Target, UPF0235 protein GH146_00215: MRLQETAQGVVLDVYVKPNSKEFRLELDEGELVVLCREAPVKGKVNKELLKKFSRLFGRKVELVSGFTSRQKKFLISDIEVDEVNRILASASNTR

Starting nanobody: QVQLQESGGGLVQAGGSLRLSCAASERTSRFGAMGWFRQGPGKEREFAAAIRMSDGSTYYADSVKGRFTISRDNDKNTVYLQMNSLKPDDTAVYYCAAPVLFAPGSHSNPRTYPYWGQGTQVTVSS

The two are predicted to dock like this:
């Protein structure tokens, strides 16, 4: 699990757990695990993730792989690795 | 709160060895990596070494490669820096640092690390 810098921004790898009581970010074994409220049907999880990540990072977010998989990659536009890590550090403290 | 605490610094003669420790207040497996940076007199903070927590891969600055070894003990939530063949130019405050997620190619940039220890002084006399 990692962050990858690109010309367009940062690619974020996540593992998704659907059907959760609340939306929550967990850091486990150096990996980002995202608990989603939505059921894993008809793109509902993807829509929830795009909305939550856009709000969290304050940037345009696109799903770039894993449309039907729990393992997903998102492109966060116009951001650098240092800012992503700072935002994630802050979010993990507040739950 | 995440806390990192360095220990093991001190005064050593050139050619000598020291082992630094960094204890984390949380499981080290929650971090993508852990690393060591150093800041010598009048210099900017520079990368020394890192270990990726997912697979144990290690990364070293050219200036320390072959002399320093980073390792970890997951049971103790501790990362070590074994420093051999020390030189006066290795004199610095050594900082432990950790990112949330590992970023290949950016691991040497201190700005990508939100978590830092307070540092431990290493002084190498000639």
């Amino acid at each position: 699990m990692r962050l990858q810098e690109t010309a367009q921004g940062v690619v974020l790898d996540v593992y998704v757990k659907p059907n959760s009581k609340e939306f929550r970010l967990e850091l486990d074994e150096g990996e980002l695990v995202v608990l989603c409220r939505e059921a894993p049907v008809k793109g509902k999880v993807n829509k929830e993730l795009l909305k939550k990540f856009s709000r969290l990072f304050g940037r345009k977010v696109e799903l770039v792989s894993g449309f039907t998989s729990r393992q997903k990659k998102f492109l966060i536009s116009d951001i650098e690795v240092d800012e992503v890590n700072r935002i994630l550090a802050s979010a993990s403290n507040t739950r | 709160q995440v806390q990192l605490q360095e220990s093991g610094g001190g005064l050593v003669q050139a050619g000598g060895s020291l082992r630094l420790s960094c204890a984390a207040s949380e499981r080290t497996s929650r971090f993508g990596a852990m690393g060591w940076f150093r800041q010598g007199p009048g210099k900017e903070r520079e990368f020394a070494a890192a270990i990726r927590m997912s697979d144990g891969s290690t990364y070293y600055a050219d200036s320390v490669k072959g002399r320093f070894t980073i390792s970890r003990d997951n049971d103790k939530n501790t990362v070590y820096l074994q420093m051999n063949s020390l030189k006066p130019d290795d004199t610095a405050v050594y900082y432990c640092a950790a990112p949330v997620l590992f970023a290949p190619g950016s691991h040497s940039n201190p700005r990508t690390y939100p978590y830092w220890g307070q540092g431990t002084q290493v002084t190498v006399s000639s």

The binder's CDR3 loop lies against the target's helical residues Val81, Asp82, Asn85, Leu88 and Ala89 and strand residues Leu27 and Leu32, and pairs backbones with target Leu3. CDR1 meets the target loop at Glu29 and Gly30, while CDR2 approaches target Arg2. Numbering runs sequentially along each chain. All structures and binding effects here are computed, not measured.

Q: Binder Val100, in CDR3, packs against target Leu27, Leu88 and Ala89, and its backbone hydrogen-bonds to Asn85. Does V100N reduce predicted affinity?

A: Yes, sharply, and the mutation is dropped. No reliable pose emerges, but a polar amide probably suits this greasy patch poorly.

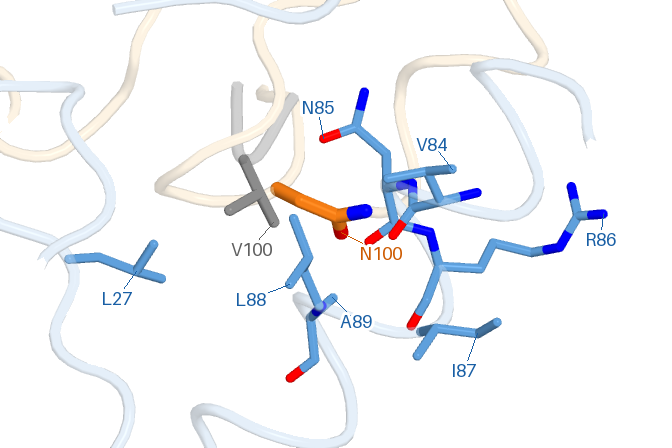
V100N laid onto the earlier pose near target Leu27, Leu88 and Ala89, with the old side chain gray, the new one orange and target residues blue. Throughout, dashed lines are the polar contacts of just the one model drawn; only those that persist from model to model count as bonds in the text.

Q: Binder Phe31, in CDR1, only grazes target Gly30. Suppose F31S were introduced: what would happen to binding?

A: It would probably weaken, so Phe31 stays. Serine brushes target Leu27 and Gly30, and binder Arg30 replaces Ser29 in backbone bonding to the target loop. The ring may help shape CDR1.

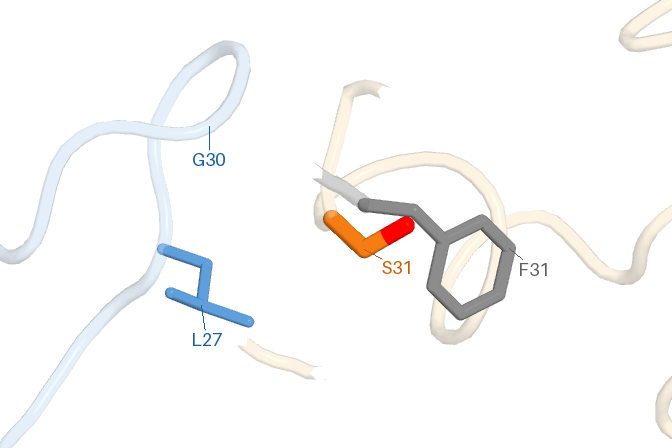
F31S beside target Leu27 and Gly30.

Q: Binder Gly32 in CDR1 skims target Gly30, and Ser54 in CDR2 has no lasting contact. Would G32N with S54D bind better or worse than the working design?

A: Worse, by prediction, and the pair is set aside. Asn32 rests on target Gly30, while Asp54 finds no partner. The contacts do not explain the drop.

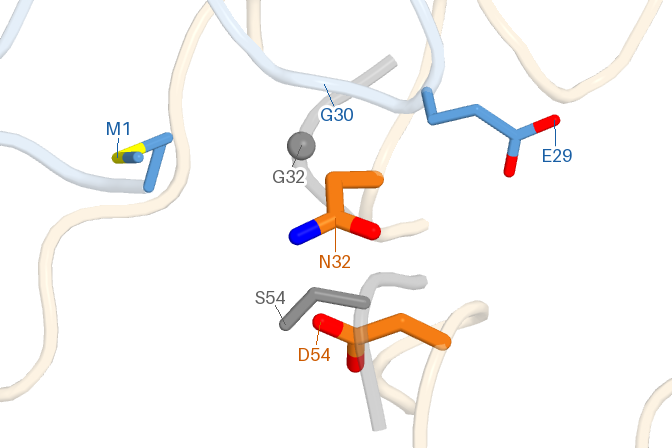
G32N and S54D with target Met1, Glu29 and Gly30.

Q: Binder Arg52, in CDR2, sits near target Arg2. Thr112, in CDR3, packs on target Val81 and Asp82 and bonds through its backbone to Asn85. Do R52T and T112N together reduce affinity?

A: No, predicted affinity rises, and both enter the working design. Thr52 makes no steady contact but removes a like-charge pairing, while Asn112 adds a hydrogen bond to the backbone of target Asp82. Either could account for the gain.

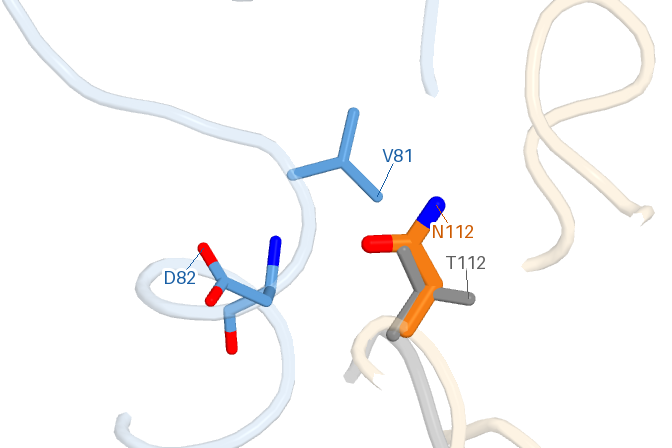
T112N against target Val81 and Asp82.

Q: In CDR3, binder Leu101 packs against target Leu3, Leu32 and Leu88 and bonds through its backbone to Asn85, while Tyr115 rests on target Ala89. What would L101P with Y115T do?

A: Binding would likely weaken greatly, so neither is kept. There is no dependable pose to read. Proline lacks a backbone NH and threonine offers less packing surface, so both are suspects.

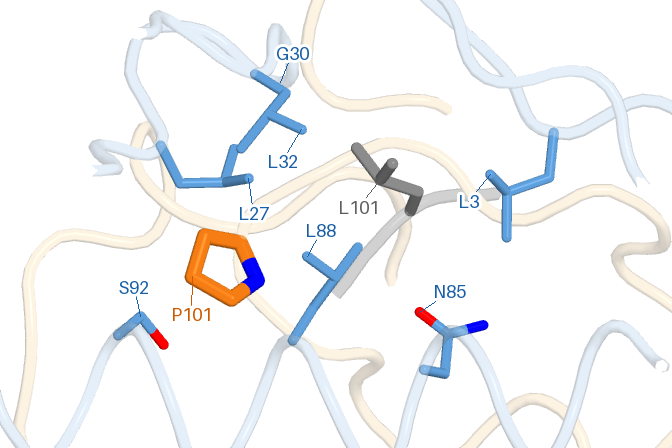
L101P laid onto the earlier pose among target Leu3, Leu32, Asn85 and Leu88.

Q: Binder Ser54 now lightly touches target Glu29. Would S54D alone bind better or worse than the working design?

A: Better, in the model, and it is carried forward. Asp54 forms a salt bridge with target Arg2 and a hydrogen bond to the Met1 backbone, and binder Thr52 also bonds to Arg2. Aspartate found no partner earlier; perhaps removing binder Arg52 has made Arg2 accessible.

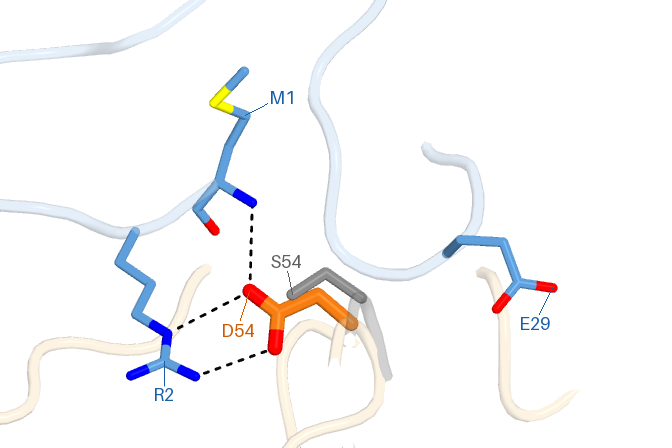
S54D with target Met1, Arg2 and Glu29.

Q: Binder Pro99, in CDR3, makes only glancing contact with target Asn85. Does P99S reduce affinity?

A: Yes, computed affinity falls, and proline stays. Serine touches Asn85 just as faintly, while binder Tyr59 loses a hydrogen bond to target Arg2. Proline's rigidity may help hold the loop in shape.

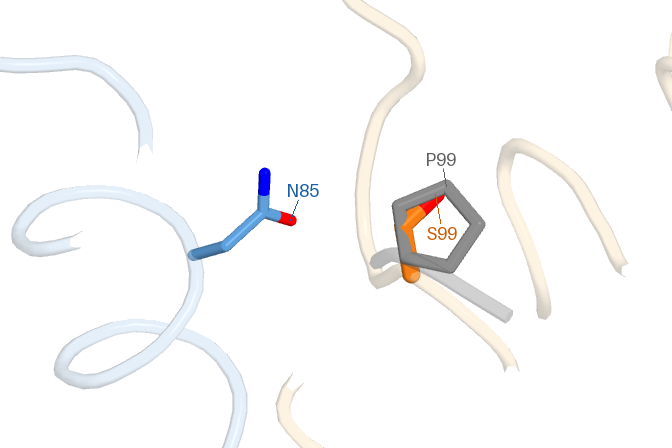
P99S next to target Asn85.

Q: In CDR3, binder Phe102 pairs backbones with target Leu3, and Pro114 packs on target Asn85 and Ala89. Suppose F102I and P114F were introduced: what would follow?

A: Binding would probably suffer badly, and both are discarded. The model finds no convincing pose, leaving the share of each mutation unclear.

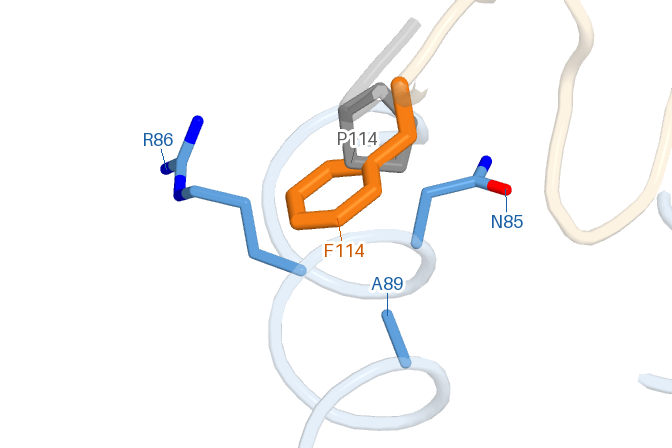
P114F near target Asn85, Arg86 and Ala89.

Q: Binder Gly32 still just brushes target Gly30. Would G32N on its own bind better or worse than the working design?

A: Predicted binding improves, and the working design takes it up. Asn32 packs on target Gly30 and hydrogen-bonds to the backbones of Met1 and Gly30, apparently bridging two target loops. Binder Arg30 takes over backbone pairing from Ser29. The same Asn32 and Asp54 fared worse before R52T and T112N, so their value seems to depend on context.

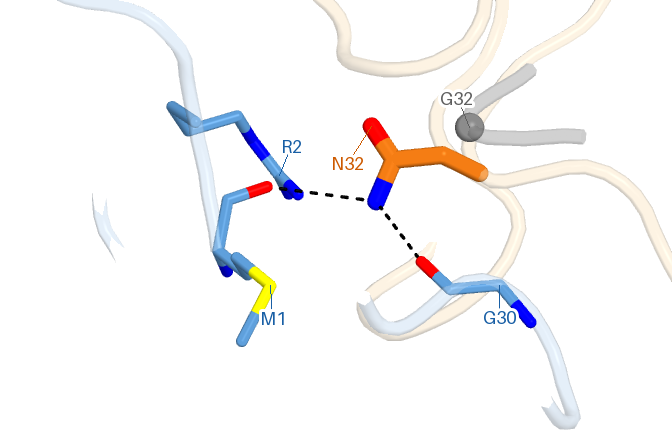
G32N with target Met1, Arg2 and Gly30.

Q: Binder Leu101 now nestles against target Met1, Leu3 and Leu32. Does L101F reduce affinity?

A: Yes, modelled affinity decreases, so leucine remains. The ring reaches further, to target Leu27, Gly30, Glu31 and Leu88, but binder Arg30 and Asn32 lose their hydrogen bonds to target Gly30. Its bulk may crowd that loop.

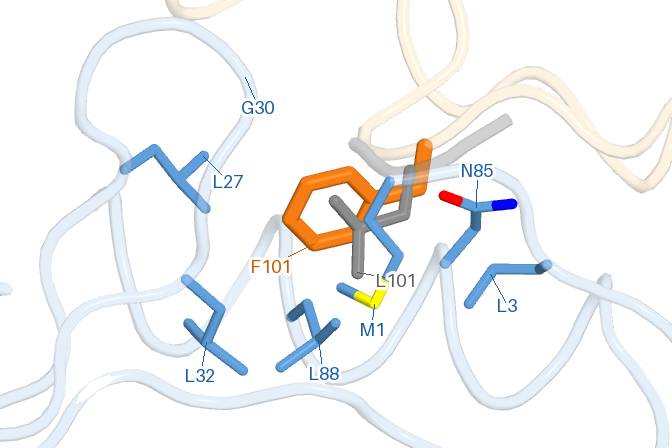
L101F among target Met1, Leu3, Leu27, Gly30, Leu32 and Leu88.

Q: Binder Thr28, in CDR1, hydrogen-bonds to the backbone of target Arg95, and Val100 packs on target Leu88 and Ala89. What would T28S with V100I do?

A: Binding would likely drop steeply, and neither is retained. Ile100 keeps valine's contacts, but Ser28 lets go of the target and binder Arg30 loses its backbone bond to target Gly30. A looser CDR1 or a tight fit for isoleucine could be responsible.

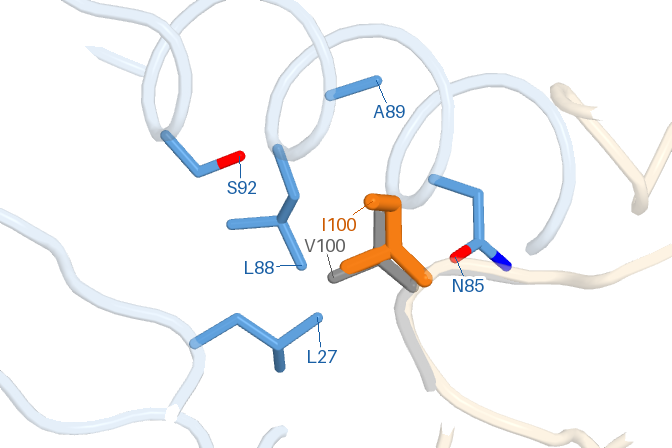
V100I beside target Leu27, Asn85, Leu88 and Ala89.

Q: Binder Arg30 grips target Glu29 and Gly30, while Asn112 packs on target Val81 and Asp82 and bonds to the latter's backbone. Would R30T with N112G bind better or worse?

A: Far worse, by prediction, and the working design stands. Thr30 only packs on target Leu27, and Gly112 keeps just its backbone bond to target Asn85. Two anchors seem to loosen at once.

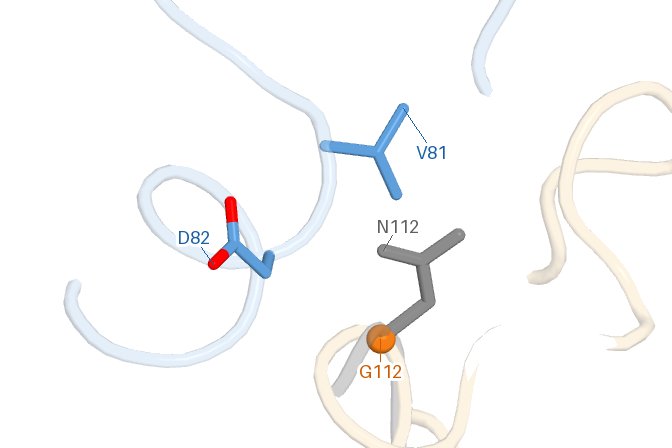
N112G by target Val81 and Asp82.

Q: Binder Pro114 sits against target Asn85 and Ala89. Does P114F alone reduce affinity?

A: Yes, the predicted loss is large, so proline is kept. Phenylalanine packs on target Arg86 and Ala89, and binder Asn112 loses its backbone bond to target Asn85. Compact, rigid proline probably seats this stretch on the helix.

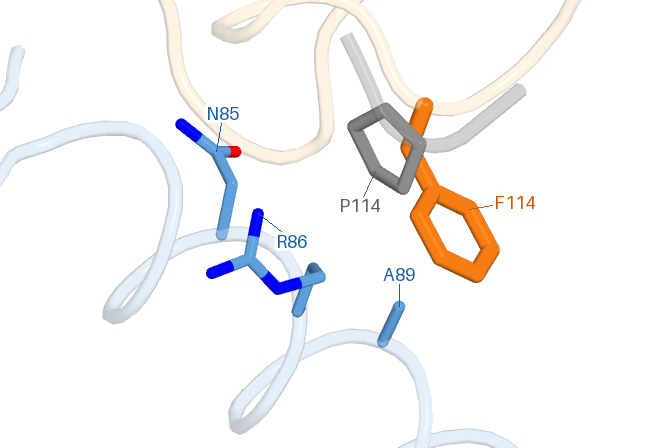
P114F against target Asn85, Arg86 and Ala89.

Q: Binder Asp54 forms a salt bridge with target Arg2, and Pro114 still lies on the helix. Suppose D54I and P114S were introduced: how would binding respond?

A: It would probably weaken a great deal, and both are rejected. Ile54 merely grazes target Glu29, and Ser114 target Asn85. Binder Asp55 also loses its salt bridge to Arg2. Lost charge pairing and lost packing may both contribute.

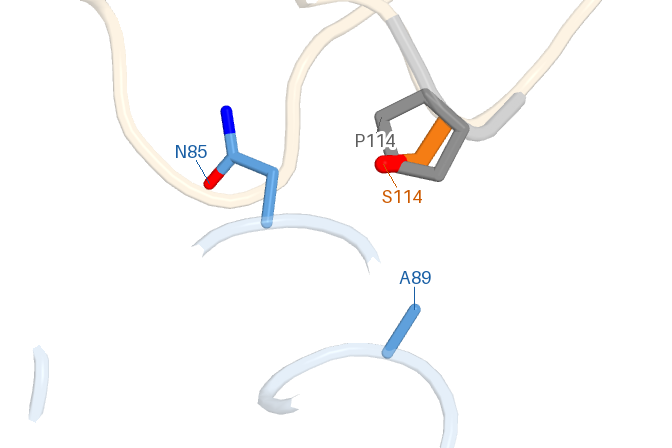
P114S near target Asn85 and Ala89.

Q: Binder Phe102 packs on target Arg2 and pairs backbones with Leu3. Would F102Y bind better or worse than the working design?

A: Much worse, in the model, so phenylalanine stays. Tyrosine keeps both contacts, yet binder Leu101 loses target Met1, and Asn112 loses target Val81 and Asn85. The hydroxyl may shift CDR3, though its own contacts reveal no cause.

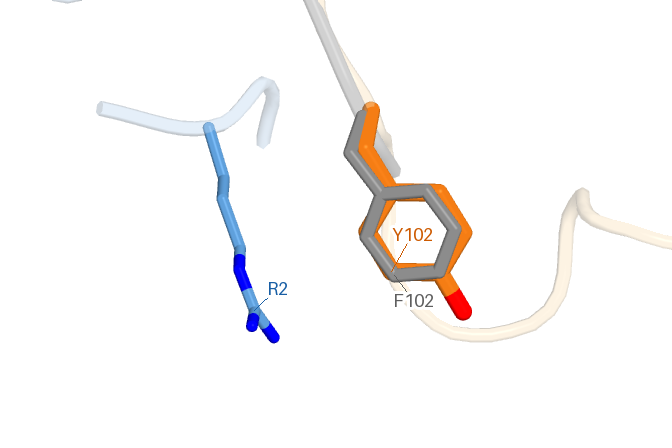
F102Y beside target Arg2.

Q: Binder Ser29, in CDR1, hydrogen-bonds to the backbones of target Leu27 and Glu29. Does S29F reduce affinity?

A: No, predicted affinity is about steady, and the working design is unchanged. The ring packs on target Leu27 and Thr94, perhaps offsetting the lost hydrogen bonds.

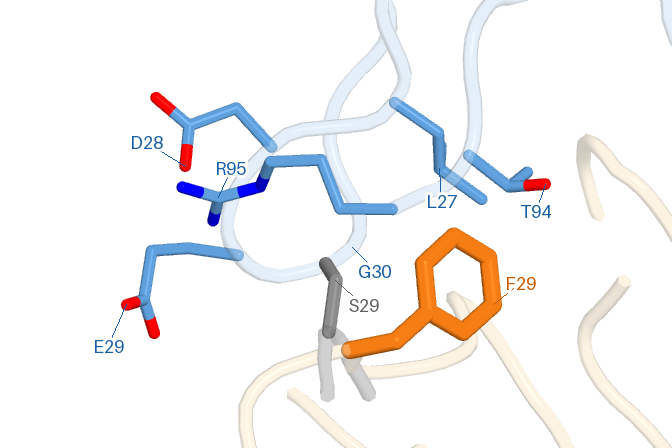
S29F with target Leu27, Glu29 and Thr94.

The best design carries G32N, R52T, S54D and T112N, and is predicted to bind far better than the start, with a confidently modelled interface.

Final sequence: QVQLQESGGGLVQAGGSLRLSCAASERTSRFNAMGWFRQGPGKEREFAAAITMDDGSTYYADSVKGRFTISRDNDKNTVYLQMNSLKPDDTAVYYCAAPVLFAPGSHSNPRNYPYWGQGTQVTVSS

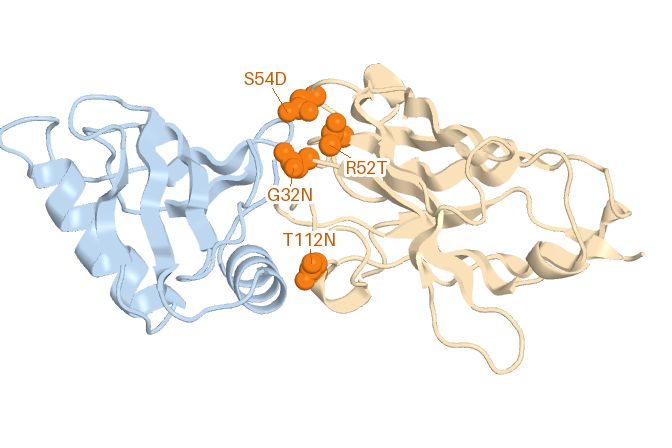
The final complex, with the target pale blue, the binder pale orange and the side chains that differ from the start as orange spheres.

The predictions favor a hydrophobic CDR3 core of closely matched size: Val100 on target Leu88 and Ala89, Leu101 against target Met1, Leu3 and Leu32, and Phe102 along target Arg2 and Leu3. They also favor prolines at binder positions 99 and 114, and backbone hydrogen bonds to target Asn85.

Around that core, they favor acidic Asp54 and Asp55 facing target Arg2, and Asn32 bonding to the target backbone at Met1 and Gly30. Neutral Thr52 and backbone-bonding Asn112 are favored as a pair. Binder Thr28, Arg30 and Phe31 appear worth keeping, while position 29 accepts serine or phenylalanine. The changes to avoid are a polar amide at 100, a ring at 101, a hydroxyl on the ring at 102, bulk at 114 and, probably, positive charge beside target Arg2.